Antibody recognition of peptidyl-tRNA hydrolase

The target is a eukaryotic peptidyl-tRNA hydrolase: MVLCVRQDLNMGKGKIAAQCGHATLGAYQRAQRRNDRFLDAWTACGQKKIAVKIKDHDEMKSLSKAAKEKGLNAYAVCDAGRTQVPAGSYTVLAIGPGPEDLIDEVTGHLKLL

The starting antibody Fv, with its heavy and light chains each numbered sequentially: VH: QVQLQESGAEVMKPGASVKISCKATGYTFKSYSMEWVKQRPGHGLEWIGEINLFLGKIYYNEKFKGKATFTADTSSNTAYMQLSSLTSEDSAVYYCARNRYGTLYWGQGTTLTVSS VL: DIELTQSPATLSVTPGDSVSLSCRASQSVDTLLHWYQQKSHESPRLLIKYASTLVSGIPSRFSGSGSGTDFTLSINSVETEDFGMYFCQQSSENPLTFGGGTKLEIK

Every structure and binding outcome here is computed rather than measured.

1. With heavy T28->F + Y32->R, predicted affinity decreases sharply. In the starting design, heavy T28 hydrogen-bonds to target E105, while heavy Y32 hydrogen-bonds to target D104 and rests against D104 and G108. Phenylalanine has no hydroxyl to offer, and arginine, though opposite in charge to these acids, replaces a flat ring with a flexible chain. The variant cannot be placed reliably on the target, and neither substitution can be blamed alone. The starting design remains the current lead.

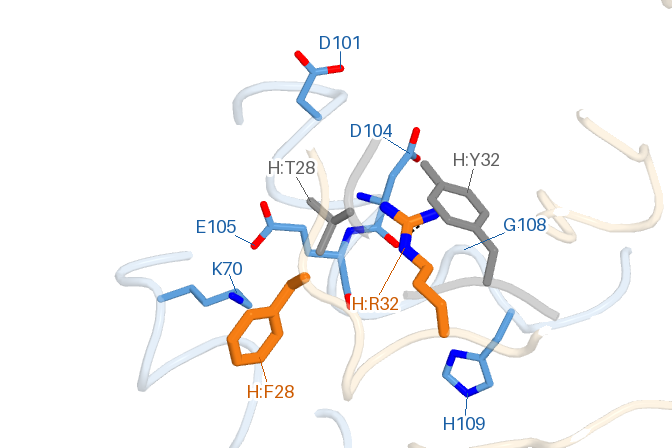
Heavy T28->F + Y32->R, with old side chains in gray, new ones in orange, and target K70, D101, D104, E105, G108 and H109 in blue. Each close-up shows one of several predicted models, with close polar atoms joined by dashes; the discussion ignores those that don't recur across predictions.

2. Heavy F54->H makes computed binding go down. The phenylalanine lies against target L63, V106 and H109, a largely nonpolar patch. Histidine keeps a ring but is smaller and more polar, so it probably pays more to leave water and gains less from burial. This variant has no dependable pose to confirm that reading, and heavy F54 stays.

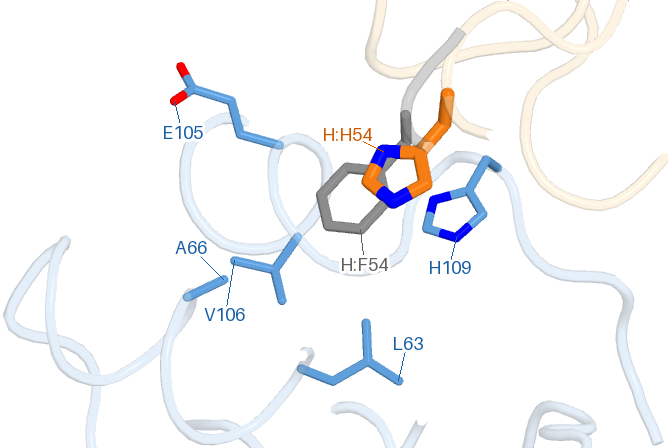
Heavy F54->H beside target L63, A66, E105, V106 and H109.

3. The light S92->W variant is predicted to bind more weakly. Light S92 hydrogen-bonds through its backbone to target K53. Such a bond could in principle survive a change of side chain, but a bulky indole may displace the loop that presents it. The new arrangement is too uncertain to tell, and serine is retained.

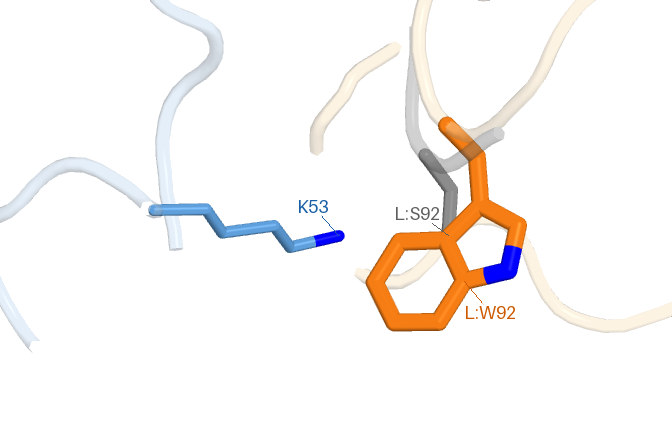
Light S92->W beside target K53.

4. Predicted affinity increases with heavy M34->I + R100->Y. Heavy R100, in CDR-H3, forms salt bridges with target E100 and D104; tyrosine gives these up to hydrogen-bond to D104 and lie against it. Heavy position 34 has no consistent target contact before or after. Elsewhere, heavy K57 gains a salt bridge to target E59, heavy Y101 a main-chain hydrogen bond to target G108, and light L96 a contact with target K111. Hydrogen bonds from heavy S31 to target H109 and from heavy Y32 to target D104 disappear. The interface seems to settle into a different fit, although the share due to each substitution is unknown. Both enter the current lead.

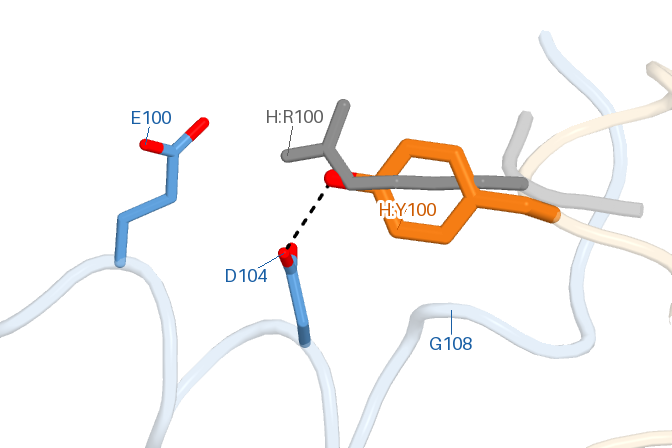
Heavy R100->Y with target E100, D104 and G108.

5. Light N94->D makes computed binding go up. The asparagine in CDR-L3 only grazes target K111, whereas aspartate forms a salt bridge with it. The two side chains are nearly the same shape, so the added charge is the likely cause. This lysine, which already pairs with heavy E50, now has an acidic partner from each chain. The substitution is carried forward.

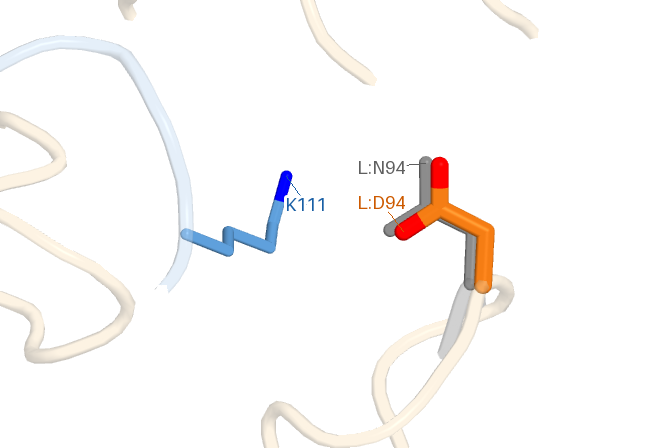
Light N94->D beside target K111.

6. With heavy S33->A + L55->F, the antibody is predicted to bind more tightly. Heavy L55, in CDR-H2, touches target E59 and H109; phenylalanine keeps both and also reaches S62, L63 and L110, spanning a helix and a neighboring loop. Heavy position 33 only brushes target H109 in either form, and heavy Y32 gains a hydrogen bond to the backbone of target D104. Broader burial by the ring is a plausible explanation, though the trial does not separate the substitutions. Both join the current lead.

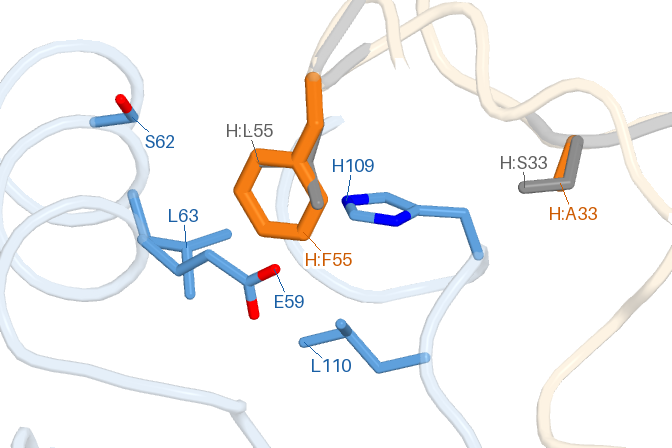
Heavy S33->A + L55->F with target E59, S62, L63, H109 and L110.

7. Computed binding goes down steeply with heavy N52->F + F55->W. In the current lead, heavy N52 hydrogen-bonds to target H109, which also borders the patch covered by heavy F55. The pair removes a polar partner and brings two larger side chains to the same histidine. Crowding is a reasonable inference, but no trustworthy model of the complex emerges. Neither substitution is kept.

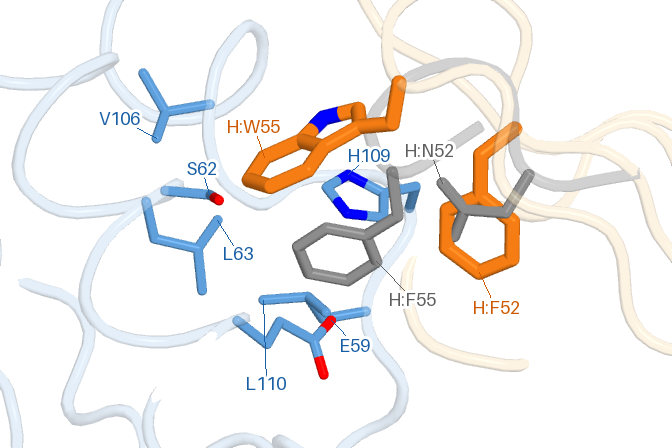
Heavy N52->F + F55->W with target E59, S62, L63, V106, H109 and L110.

8. Heavy S31->A + light L96->I leaves predicted affinity about the same. Alanine loses the serine's hydrogen bond to the backbone of target E105 but still touches that residue, and isoleucine meets target K111 as leucine does. Unless the two effects cancel, the hydrogen bond adds little, perhaps because water serves about as well. The current lead is unchanged.

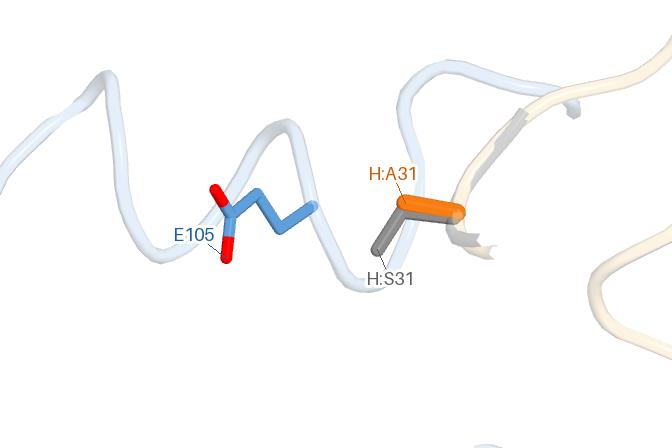
Heavy S31->A beside target E105.

9. With heavy G102->N, predicted affinity decreases. Glycine makes only marginal contact with target L110 and K111. Asparagine sits against target K111 and L112 and hydrogen-bonds to the L112 backbone, while heavy Y100 gains contact with target G108. These added contacts do not explain the decline. CDR-H3 may need glycine's backbone freedom, or burying the amide may cost more than it returns. Glycine stays.

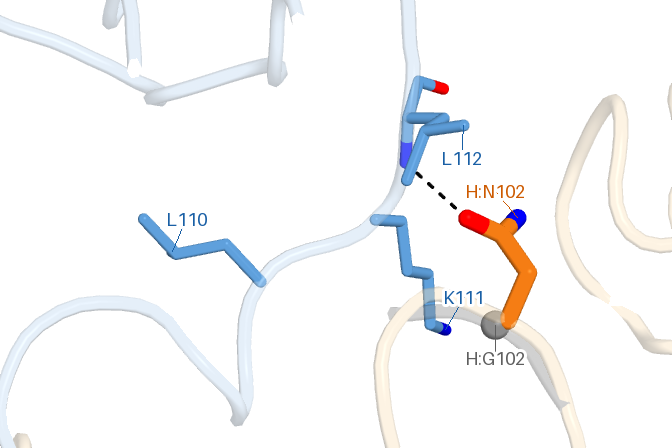
Heavy G102->N with target L110, K111 and L112.

10. Computed binding holds roughly steady with light L32->V + Y50->S. Both original side chains rest on target L112. Valine maintains its contact, serine scarcely reaches, and heavy Y101 gains a main-chain hydrogen bond to target L110. Either the light Y50 ring contributes little or the other changes offset its loss. The pair is not adopted.

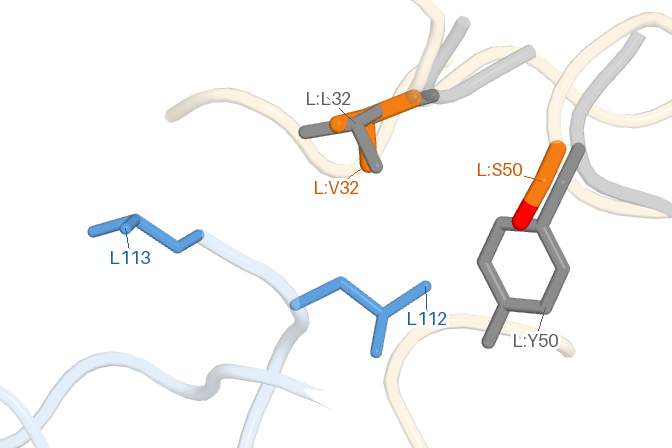
Light L32->V + Y50->S beside target L112 and L113.

11. The heavy Y101->N variant is predicted to bind more weakly. Tyrosine nestles among target I50, V52, D104, T107, G108 and L112, with hydrogen bonds to D104 and T107. Asparagine bonds to the backbone of target T107, G108 and L110 and still touches G108 and L112, but no longer reaches I50, V52 or D104. Heavy F54 also loses contact with target S62. New hydrogen bonds apparently cannot replace a ring that covers nonpolar surface while presenting a polar tip. The current lead keeps tyrosine.

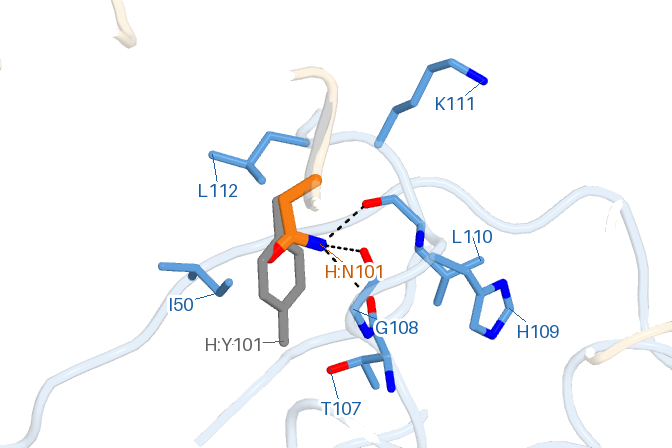
Heavy Y101->N with target I50, T107, G108, H109, L110, K111 and L112.

12. Heavy A33->L + E50->K sends computed binding far down. Heavy E50 forms a salt bridge with target K111, so lysine would turn an attraction into a repulsion. Heavy A33 lies just within reach of target H109, where leucine may be too large. Either could contribute, and the variant's placement is too doubtful to assign contacts. Both substitutions are discarded.

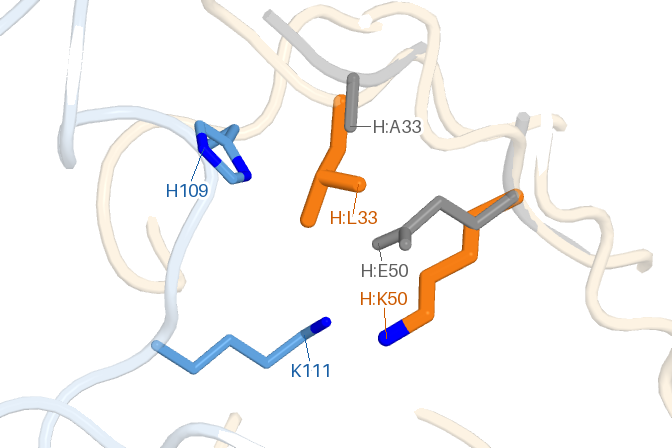
Heavy A33->L + E50->K laid onto the current lead's pose, with target H109 and K111.

13. With light Y50->R + D94->L, predicted affinity decreases greatly. Arginine still lies against target L112, but leucine gives up the salt bridge to target K111 and hardly contacts it. Heavy Y32 also loses its hydrogen bond to the backbone of target D104. The missing salt bridge is a likely cause, in agreement with trial 5, although placing charged arginine against a nonpolar leucine may add its own penalty. The current lead stands.

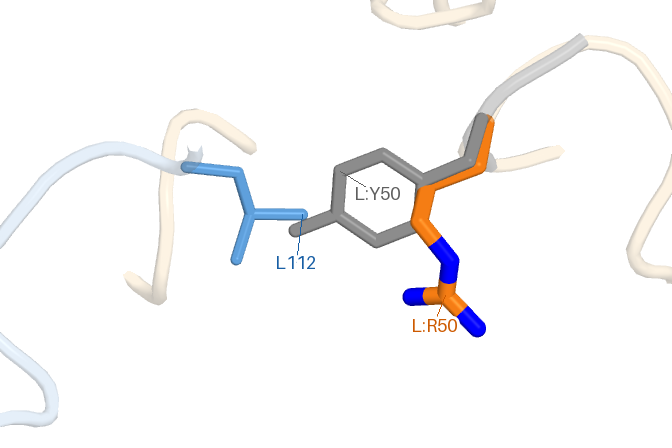
Light Y50->R beside target L112.

14. The antibody carrying heavy Y100->W + Y101->E is predicted to bind far more weakly. Both tyrosines touch and hydrogen-bond to target D104. Glutamate would bring a negative charge near that acid and toward nonpolar target I50 and V52, while tryptophan demands more room. With no reliable bound structure, these remain inferences, though trial 11 suggests that losing heavy Y101 is costly by itself. Both tyrosines are retained.

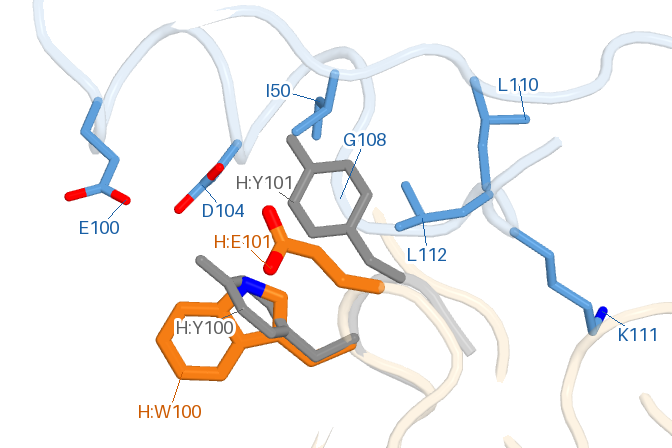
Heavy Y100->W + Y101->E laid onto the current lead's pose, with target I50, E100, D104, G108, L110, K111 and L112.

15. After heavy G56->N, predicted affinity is essentially unchanged. Neither residue makes a lasting contact with the target, although heavy F55 and K57 on either side do. The loop appears to accommodate the amide without gaining from it, and the substitution is not carried forward.

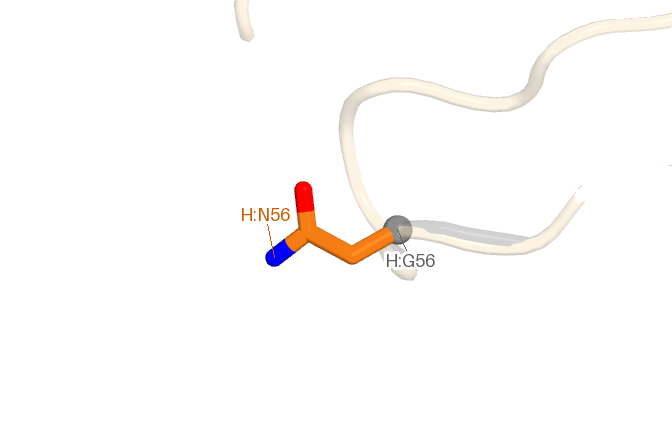
Heavy G56->N, with no target residue near enough to be drawn.

The best design is the one from trial 6, which combines heavy S33->A + M34->I + L55->F + R100->Y with light N94->D and is predicted to bind far more tightly than the start.

Its sequence: VH: QVQLQESGAEVMKPGASVKISCKATGYTFKSYAIEWVKQRPGHGLEWIGEINLFFGKIYYNEKFKGKATFTADTSSNTAYMQLSSLTSEDSAVYYCARNYYGTLYWGQGTTLTVSS VL: DIELTQSPATLSVTPGDSVSLSCRASQSVDTLLHWYQQKSHESPRLLIKYASTLVSGIPSRFSGSGSGTDFTLSINSVETEDFGMYFCQQSSEDPLTFGGGTKLEIK

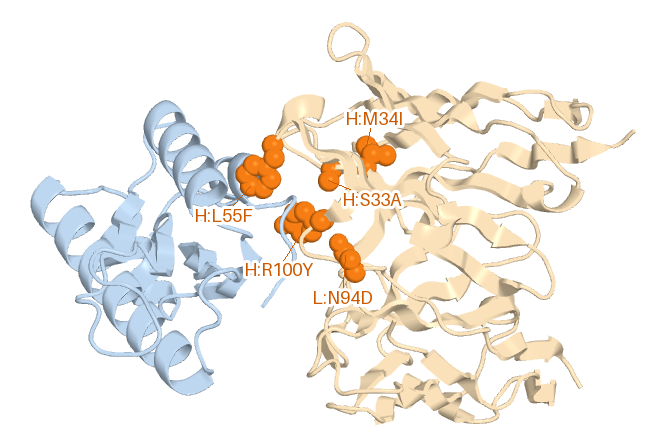
The whole final complex, with the target in pale blue, the antibody in pale orange, and side chains that differ from the start as orange spheres.

The predictions favor a binder that surrounds the target segment from D104 to L112 with aromatic rings and matched charges. Heavy position 101 is best served, among the residues tried, by tyrosine, which reaches target I50 and V52 while bonding to D104 and T107. Phenylalanines at heavy 54 and 55 cover the patch around target L63 and H109, and acids at heavy 50 and light 94 pair with target K111. Tyrosines at heavy 32 and 100 engage target D104, and asparagine at heavy 52 bonds to target H109. Of these, heavy F54, heavy Y101 and light D94 have the support of single substitutions; the rest are inferred from pairs.

The predictions disfavor smaller polar replacements for heavy F54 or Y101, asparagine in place of heavy G102, and tryptophan at light 92. They also disfavor the pairs that add much bulk around target H109, remove an acid beside target K111, or replace heavy T28 and Y32. Modest changes at heavy 31 and 56 and light 32 and 96 appear tolerated, as does serine at light 50. Extra contacts alone do not ensure higher predicted affinity: each side chain must suit the size, polarity and charge of its site.